Mutating a minibinder against a DUF2911 domain protein

The target is a DUF2911 domain-containing protein from Bacteroidota.

Target sequence: MKYLTTLLSTLLVSLFAFSTTIAQEVPNPRVSPTMISAITVNDTYVKVVYGMPFKNDREIFGQLVPFNEVWRTGANEATEITLTGDVDFGGSSVPAGHYALFTIPGPQEWTIILNNGLGQWGAFRYNQELDVARVTVPVENLEEVWEAFRIQLEDVDGVIHMMLRWDQTGVRVPITPLP

The starting minibinder has the sequence: MSLFKELGNNRFEIEVADYIISLRRSQPDDEEDEYDEDDDEEEYYLLELDKKAGGLAYLFDGGDESKGESLREFNTEEAALAMLEKVIEKIKKE

A model of the two together, with the target as the first chain:
Amino acid sequence: MKYLTTLLSTLLVSLFAFSTTIAQEVPNPRVSPTMISAITVNDTYVKVVYGMPFKNDREIFGQLVPFNEVWRTGANEATEITLTGDVDFGGSSVPAGHYALFTIPGPQEWTIILNNGLGQWGAFRYNQELDVARVTVPVENLEEVWEAFRIQLEDVDGVIHMMLRWDQTGVRVPITPLP
Amino acid sequence: MSLFKELGNNRFEIEVADYIISLRRSQPDDEEDEYDEDDDEEEYYLLELDKKAGGLAYLFDGGDESKGESLREFNTEEAALAMLEKVIEKIKKE
């Protein structure tokens, strides 16, 4: 990354010399806002960045999000997760790093996928050869409707629970920091 | 010419001192990619800022954590690169 950093800095200086008079714009709001969830447990930092779509009176899983197909796990760009330490991810050992977070929703269980293919929009370029973990978790039927898709992280006695909830469907993945 | 098109990637990461800065382009690469009603058809560029040791970093608004953001969005690559330069300069002054 040293050469990229140097090249990027040089390019930035040149570009800004031509653009010094341009005022920065306030971005238009996204239809599905970008969200961050982050937690540190036992010196391991976990961050998830995702798009947050809304139900809007639609039927979600099995309709808008088909069952048994790979899903970007949000909206717009594929969800990405950052781990600063090695973890047990739902029973699978995963090294520290950045990963795309794909899912395959099913009516009774989901497959949760960590993948080396970063910087993807949607799941159109999903490549299974880049999977580093595939774990299956049961569906939890929720009492309340979750209007917005949420990914939340919770410390449960030193185990990070990553919870994905939308409509009346929830799943959770235990993420355990490794020494 | 777009930096992302020249480098052939939608995500770049650089390390500056004790920080990791990520820049992402949020838009489909091909015409065959579809938008749905939950997607934004506009281009977005995302700047993310993290501490290298782990944790969110809040440098976009002068280092005041109560007012700063660890992720910022832009509608143009030029605006995102302008902010990236400001963040790098701020880190180097520390």

All structures and effects described here are computed predictions, and none was measured in a laboratory.

The first variant changes the binder's R to P at position 24, Q to D at 27 and D to E at 40. R24, on a strand, forms a salt bridge with target E80. In a loop, Q27 grazes target W121, while D40 pairs with target R30 and hydrogen-bonds to V31 and N76. With these mutations, predicted affinity falls steeply, and the starting sequence remains the working design. No reliable binding arrangement emerges. Proline removes a charge and suits strands poorly, and the longer glutamate may overshoot D40's partners, so either could be responsible.

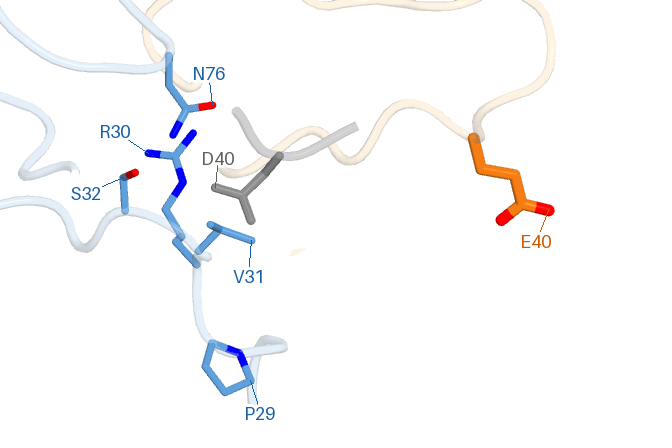
D to E at position 40, overlaid on the earlier pose, with the old side chain gray, the new one orange and target residues, including R30, V31 and N76, blue. Each close-up shows one of several predicted models, with close polar atoms joined by dashes; the description keeps to bonds found in a majority of the models.

The next variant has D to W at position 39, L to Q at 71 and E to S at 85. D39 pairs with target R72, L71 rests against target T34 and I36, and the helix residue E85 meets target F16. These mutations presumably make the binder far inferior to the working design. The complex cannot be modelled with confidence. Plausibly, a bulky ring cannot replace the charge facing R72, and glutamine suits a partly nonpolar strand surface less well than leucine.

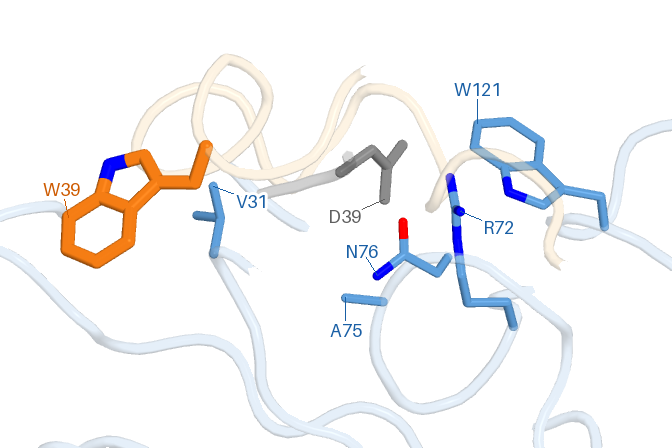
D to W at position 39, overlaid on the earlier pose, near target R72, N76 and W121.

Now consider Y to F at position 44, D to S at 50 and L to S at 81. Y44 hydrogen-bonds to the target backbone at N28 and P29, D50 engages target Y45 and K47, and L81 touches target L12 and F16. If we introduce these mutations, we expect much looser binding. F44 still lies against target R30 but loses the backbone bonds, S50 offers K47 only a hydrogen bond in place of a salt bridge, and S81 makes no lasting contact. The losses may add up.

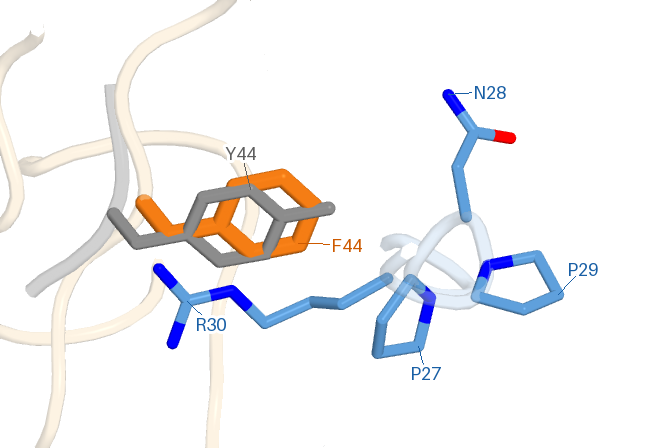
Y to F at position 44, beside target N28, P29 and R30.

Another variant combines D to K at position 29 with L to I at 46. The loop residue D29 has no stable target partner, and the strand residue L46 contacts target E77. Binding-wise, this variant is predicted to be improved, and it becomes the working design. K29 also lacks a partner, and I46 only brushes target R30 and E77. The contacts do not explain the gain, though isoleucine's preference for strands might help.

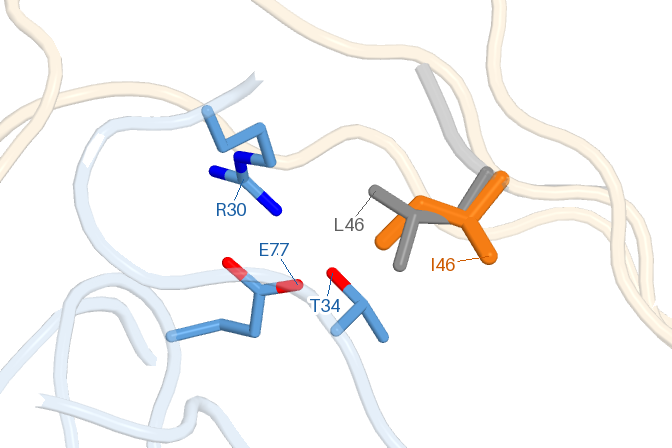
L to I at position 46, near target R30, T34 and E77.

On this background come Y to I at position 44 and L to M at 71. Y44 bonds to the backbone of target N28 and leans on R30, while L71 covers target T34 and I36. Next to the working design, the variant is predicted to bind about equally well, and it is not kept. I44 contacts target P27 and R30, and M71 retains leucine's partners. The tyrosine hydroxyl thus seems dispensable, at least when another sizeable side chain covers this spot.

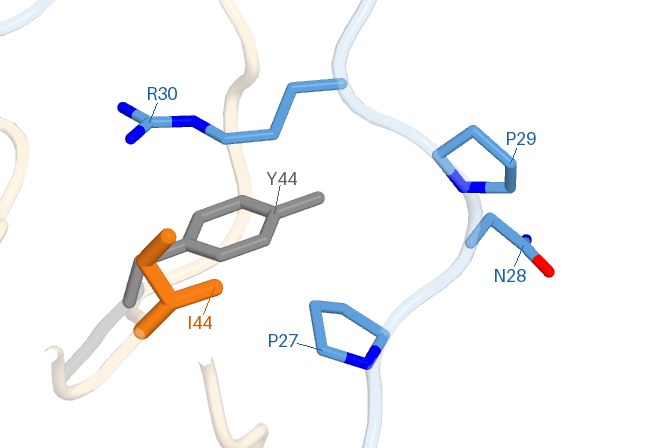
Y to I at position 44, beside target P27, N28 and R30.

Take next K to D at position 29, Y to F at 35 and E to H at 48. K29 has no steady partner, Y35 touches target W121, and E48 forms a salt bridge with target K47. With the binder so modified, its computed affinity drops sharply. D29 reaches target W121 and R125, but binder D33 loses its own link to R125, and F35 leaves W121. H48 hydrogen-bonds to K47, yet a mostly neutral histidine is probably a poor substitute for a carboxylate beside lysine.

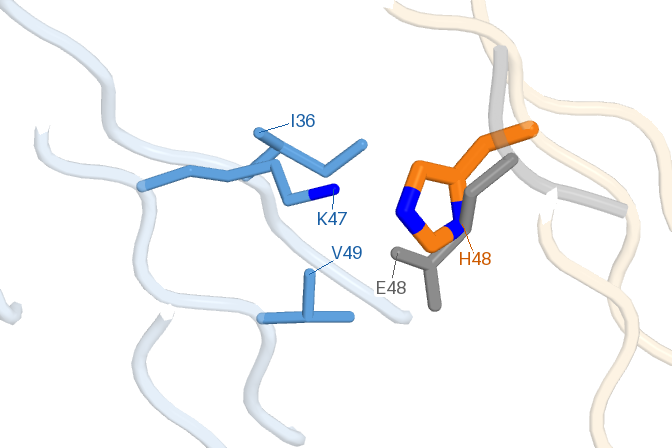
E to H at position 48, with target I36, K47 and V49.

The following variant carries R to L at position 11 and L to I at 56. R11 pairs with target E80, while L56 touches target A38 and bonds through its backbone to Y45. With these mutations, modelled affinity falls a long way. L11 merely skims E80, L118 and G119 of the target. I56 contacts A38 and Y45 without the backbone bond. The lost salt bridge is a likely cause, although the two mutations are not tested separately.

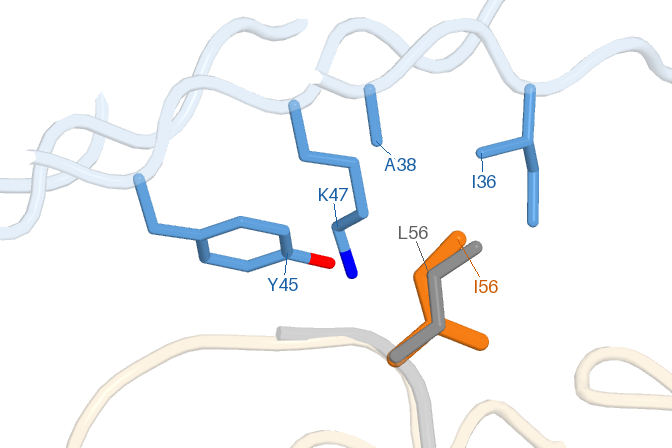
L to I at position 56, near target A38 and Y45.

Next come I to F at position 46, E to V at 48 and E to R at 73, all on strands. I46 lightly touches target R30 and E77, E48 pairs with target K47, and E73 pairs with target R30 and hydrogen-bonds to T34. The combination presumably leaves the binder far weaker than the working design. The prediction finds no dependable placement. Both acids are gone, and arginine at 73 would face the like charge of R30, which probably outweighs any relief from removing an acid near target E77.

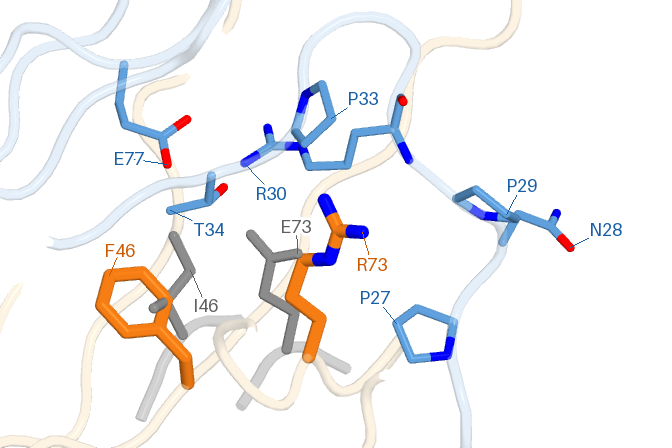
E to R at position 73 and I to F at 46, overlaid on the earlier pose, near target R30, T34 and E77.

Two loop mutations follow, P to A at position 28 and D to S at 40. P28 sits against target W121, and D40 ties together target R30, V31 and N76. If we introduce them, we should see far looser binding. Neither new residue holds a target contact, the binder shifts, and its E37 loses a salt bridge to target R58. Serine lacks aspartate's charge and alanine lacks proline's rigidity, so the loop may lose both anchoring and shape.

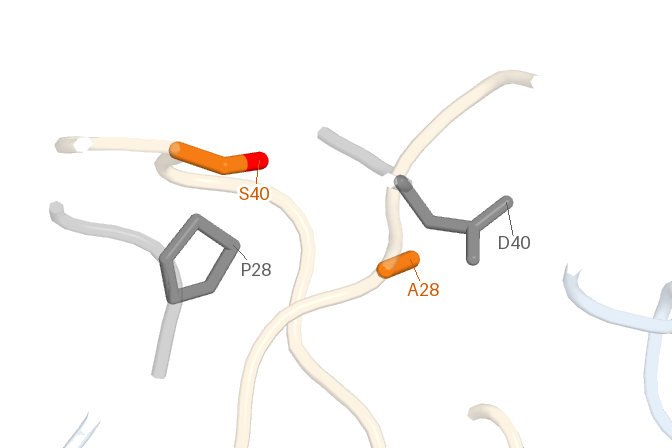
D to S at position 40 and P to A at 28, with the old binder overlaid on the new pose and no target residue near enough to draw.

A further variant has L to Y at position 7 and G to F at 55. Binder L7 grazes target L118, and G55 grazes target Y45. Binding-wise, the prediction is that this variant is impaired. Y7 meets the target's own L7, and F55 brushes target T40. The binder moves, losing the hydrogen bonds from its Y44 to target N28 and from its D50 to target Y45. The larger rings may be hard to accommodate in the original arrangement.

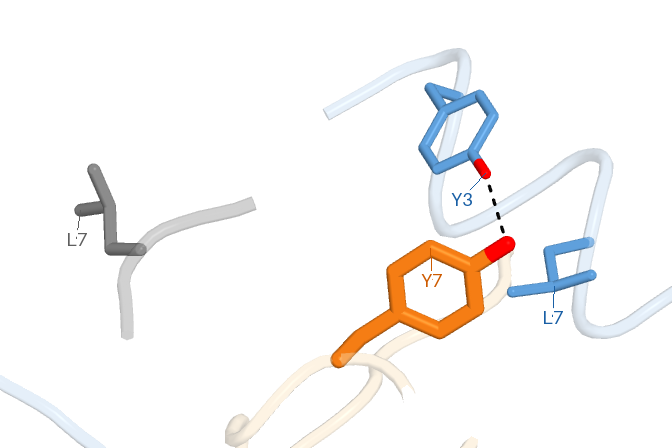
L to Y at position 7, with the old binder overlaid on the new pose, near target Y3 and L7.

G to F at position 55 now appears with E to N at 13 and K to Q at 29. E13 hydrogen-bonds to target H98, G55 lies at the edge of target Y45, and K29 has no regular contact. Next to the working design, this variant is expected to bind much worse. N13 only skims H98, Q29 skims target G119, and F55 finds no partner. The binder shifts again, and its E73 loses target R30. Both variants with F55 move, hinting that glycine's small size or flexibility matters, while asparagine may be too short for H98.

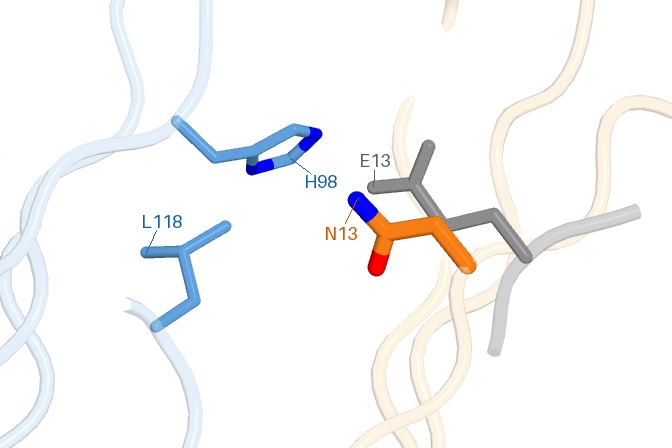
E to N at position 13, with the old binder overlaid on the new pose, beside target H98 and L118.

The next mutations are K to D at position 29, D to E at 30 and L to P at 56. K29 is free of steady contacts, D30 pairs with target R125, and L56 meets target A38 and the Y45 side of the strand surface. With the binder modified in this way, predicted affinity holds about steady, and the working design is unchanged. D29 takes over R125 as E30 lets go, and P56 rests against Y45. Exchanging partners may roughly balance out, and neither D29 nor loss of the backbone bond at 56 appears necessarily harmful.

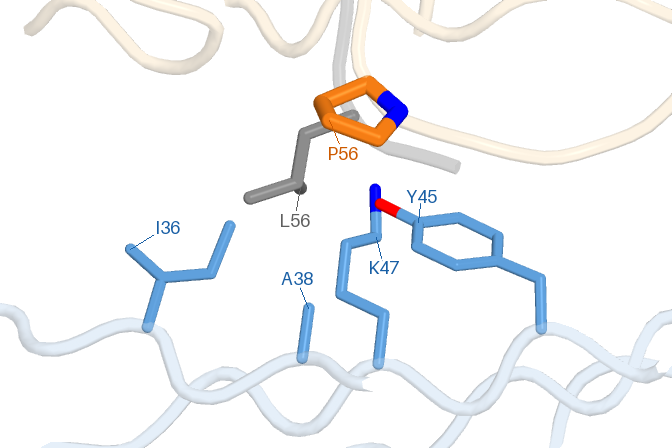
L to P at position 56, near target A38 and Y45.

L to P at position 56 is then combined with Q to I at 27 and M to Q at 83. L56 contacts target A38 and Y45, Q27 grazes target W121, and the helix residue M83 has no stable target contact. With these mutations, predicted affinity rises, and the variant becomes the working design. P56 lies against Y45, I27 still only grazes W121, and Q83 remains without a partner. Binder L71 moves from target I36 to V49. Proline may stiffen its loop, but it also occurs in the preceding neutral variant, so it cannot take the credit alone.

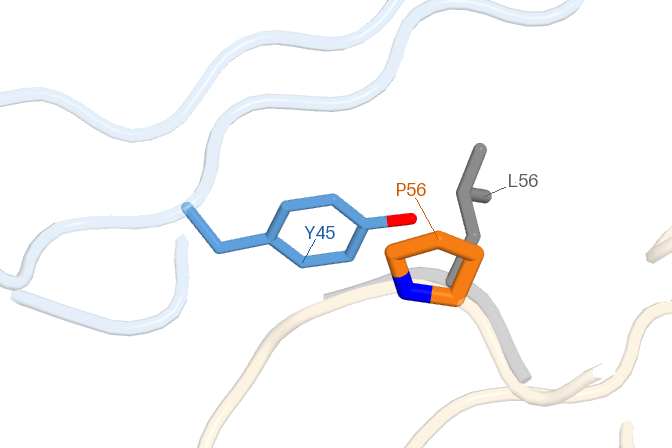
L to P at position 56, with the old binder overlaid on the new pose, beside target Y45.

The new working design receives L to I at position 3 and F to R at 12. Neither original residue consistently touches the target. For binding, these mutations presumably make the binder inferior. The replacements make no steady contacts either, although binder R24 loses a bond to the backbone of target Q120. The cause may be indirect, such as a charged residue unsettling the strand that carries R11 and E13.

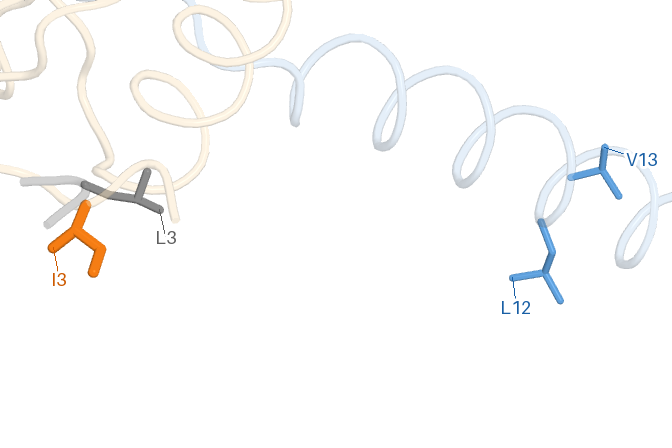
L to I at position 3, near target L12 and V13.

Consider now R to N at position 24 and D to E at 50. R24 pairs with target E80 and bonds to the backbone of A78 and Q120, while D50 engages target Y45 and K47. If we introduce both, we expect drastically looser binding. No trustworthy complex is obtained. Asparagine has neither the reach nor the charge of arginine, making it the likelier culprit, though the extra length at 50 could also matter.

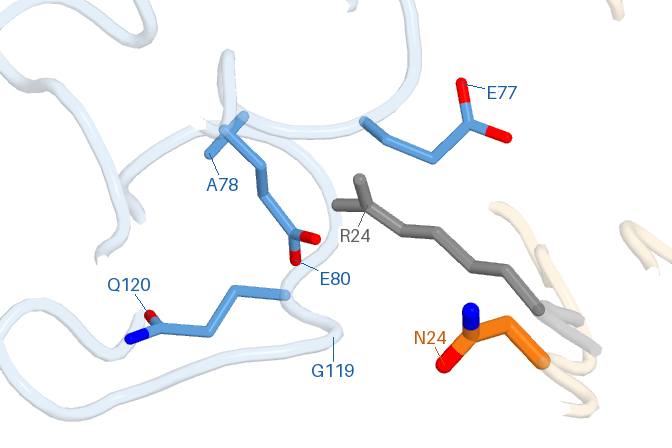
R to N at position 24, with target E77, A78, E80 and Q120.

Another variant changes the binder's R to E at position 72 and E to V at 77. These residues, on a strand and a helix respectively, have no lasting target contacts. Binding-wise, the variant is modelled as severely impaired. E72 hydrogen-bonds to target Q24, and V77 brushes target L8 and L11. These contacts do not account for so large a loss.

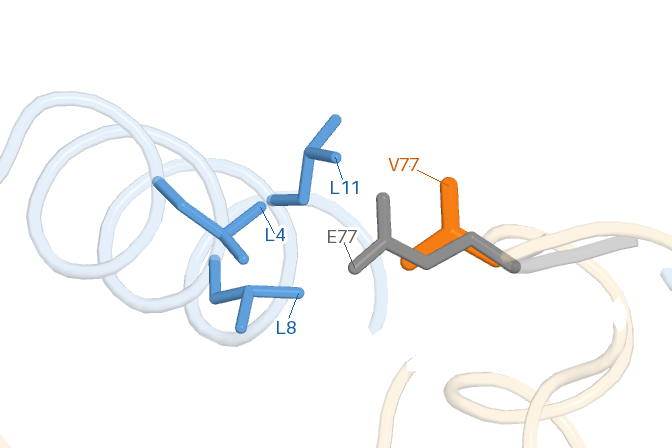
E to V at position 77, near target L4, L8 and L11.

Next are R to E at position 11, E to R at 13 and Y to A at 44. R11 pairs with target E80, both R11 and E13 hydrogen-bond to target H98, and Y44 contacts target N28 and R30. Compared with the working design, the variant is predicted to bind far worse. Its position on the target is uncertain. Swapping the charges preserves their sum but would put an acid beside E80, while alanine probably leaves bare the surface that tyrosine or isoleucine covers.

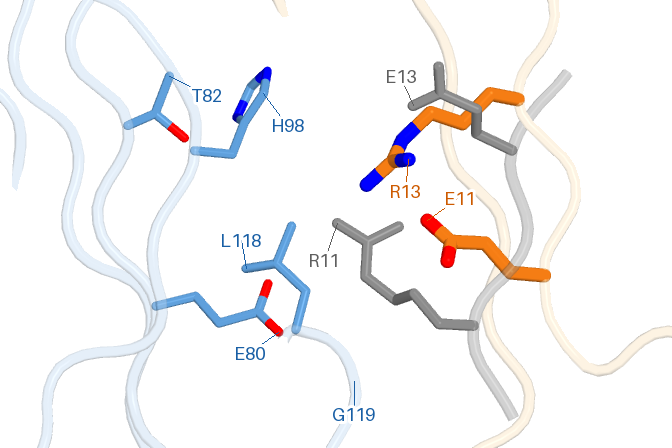
R to E at position 11 and E to R at 13, near target E80, H98 and L118.

Now take K to D at position 29, E to H at 48 and L to I at 71. K29 grazes target W121, E48 pairs with target K47, and L71 rests against target T34 and V49. With the binder thus modified, its expected affinity falls. D29 contacts target W121, F124 and R125, but H48 meets V49 instead of K47, and I71 only skims leucine's partners. Since D29 is tolerated in one combination, whereas every variant replacing E48 fares worse, the missing salt bridge is a reasonable suspect.

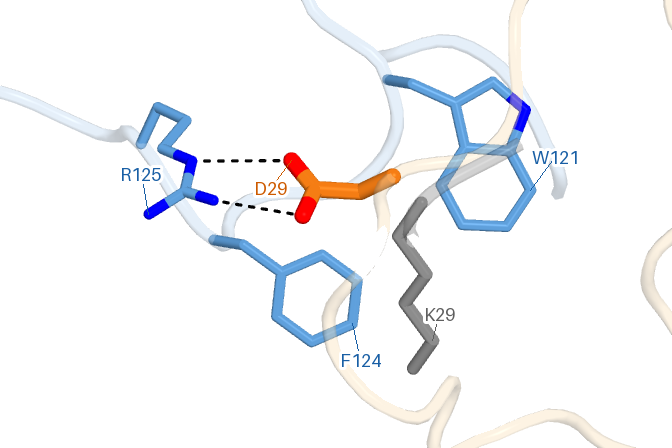
K to D at position 29, with target W121, F124 and R125.

The best design overall carries D to K at position 29 and L to I at 46, followed by Q to I at 27, L to P at 56 and M to Q at 83. It is predicted to bind far better than the start, with a confidently modelled interface.

Final sequence: MSLFKELGNNRFEIEVADYIISLRRSIPKDEEDEYDEDDDEEEYYILELDKKAGGPAYLFDGGDESKGESLREFNTEEAALAQLEKVIEKIKKE

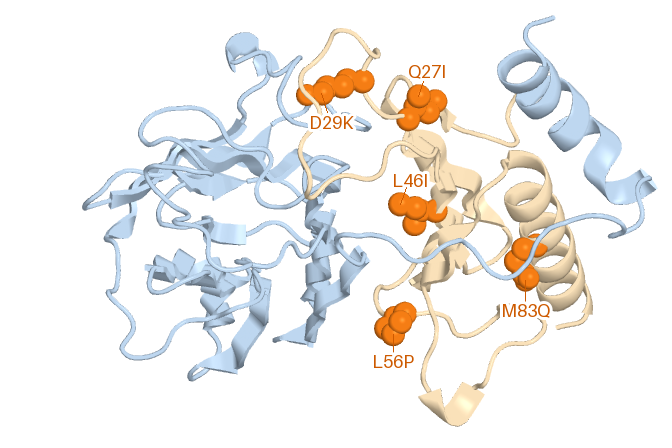
The final complex, with the target pale blue, the binder pale orange and the side chains that differ from the start as orange spheres.

Against this target, the predictions favor matched charges, though mutations always came in groups and individual roles are inferred. The binder's R11 and R24 supply long, positive side chains for target E80, and E13 reaches target H98. The acidic loop from E37 to D40 meets target R58, R72 and R30, with aspartate preferred at 39 and 40. On the strands, binder E48 and D50 face target K47, and E73 faces target R30.

Around these charges, the predictions favor the binder's P28 against target W121, tyrosine or isoleucine at 44 over target R30, and leucine or methionine at 71 near target T34. Proline at 56 fits beside target Y45. They disfavor removing or reversing the charges that meet E80, K47 and R30, shrinking position 44 to alanine, and putting a bulky ring at 55. Even positions without target contacts call for care, since they change in variants with both predicted gains and predicted losses.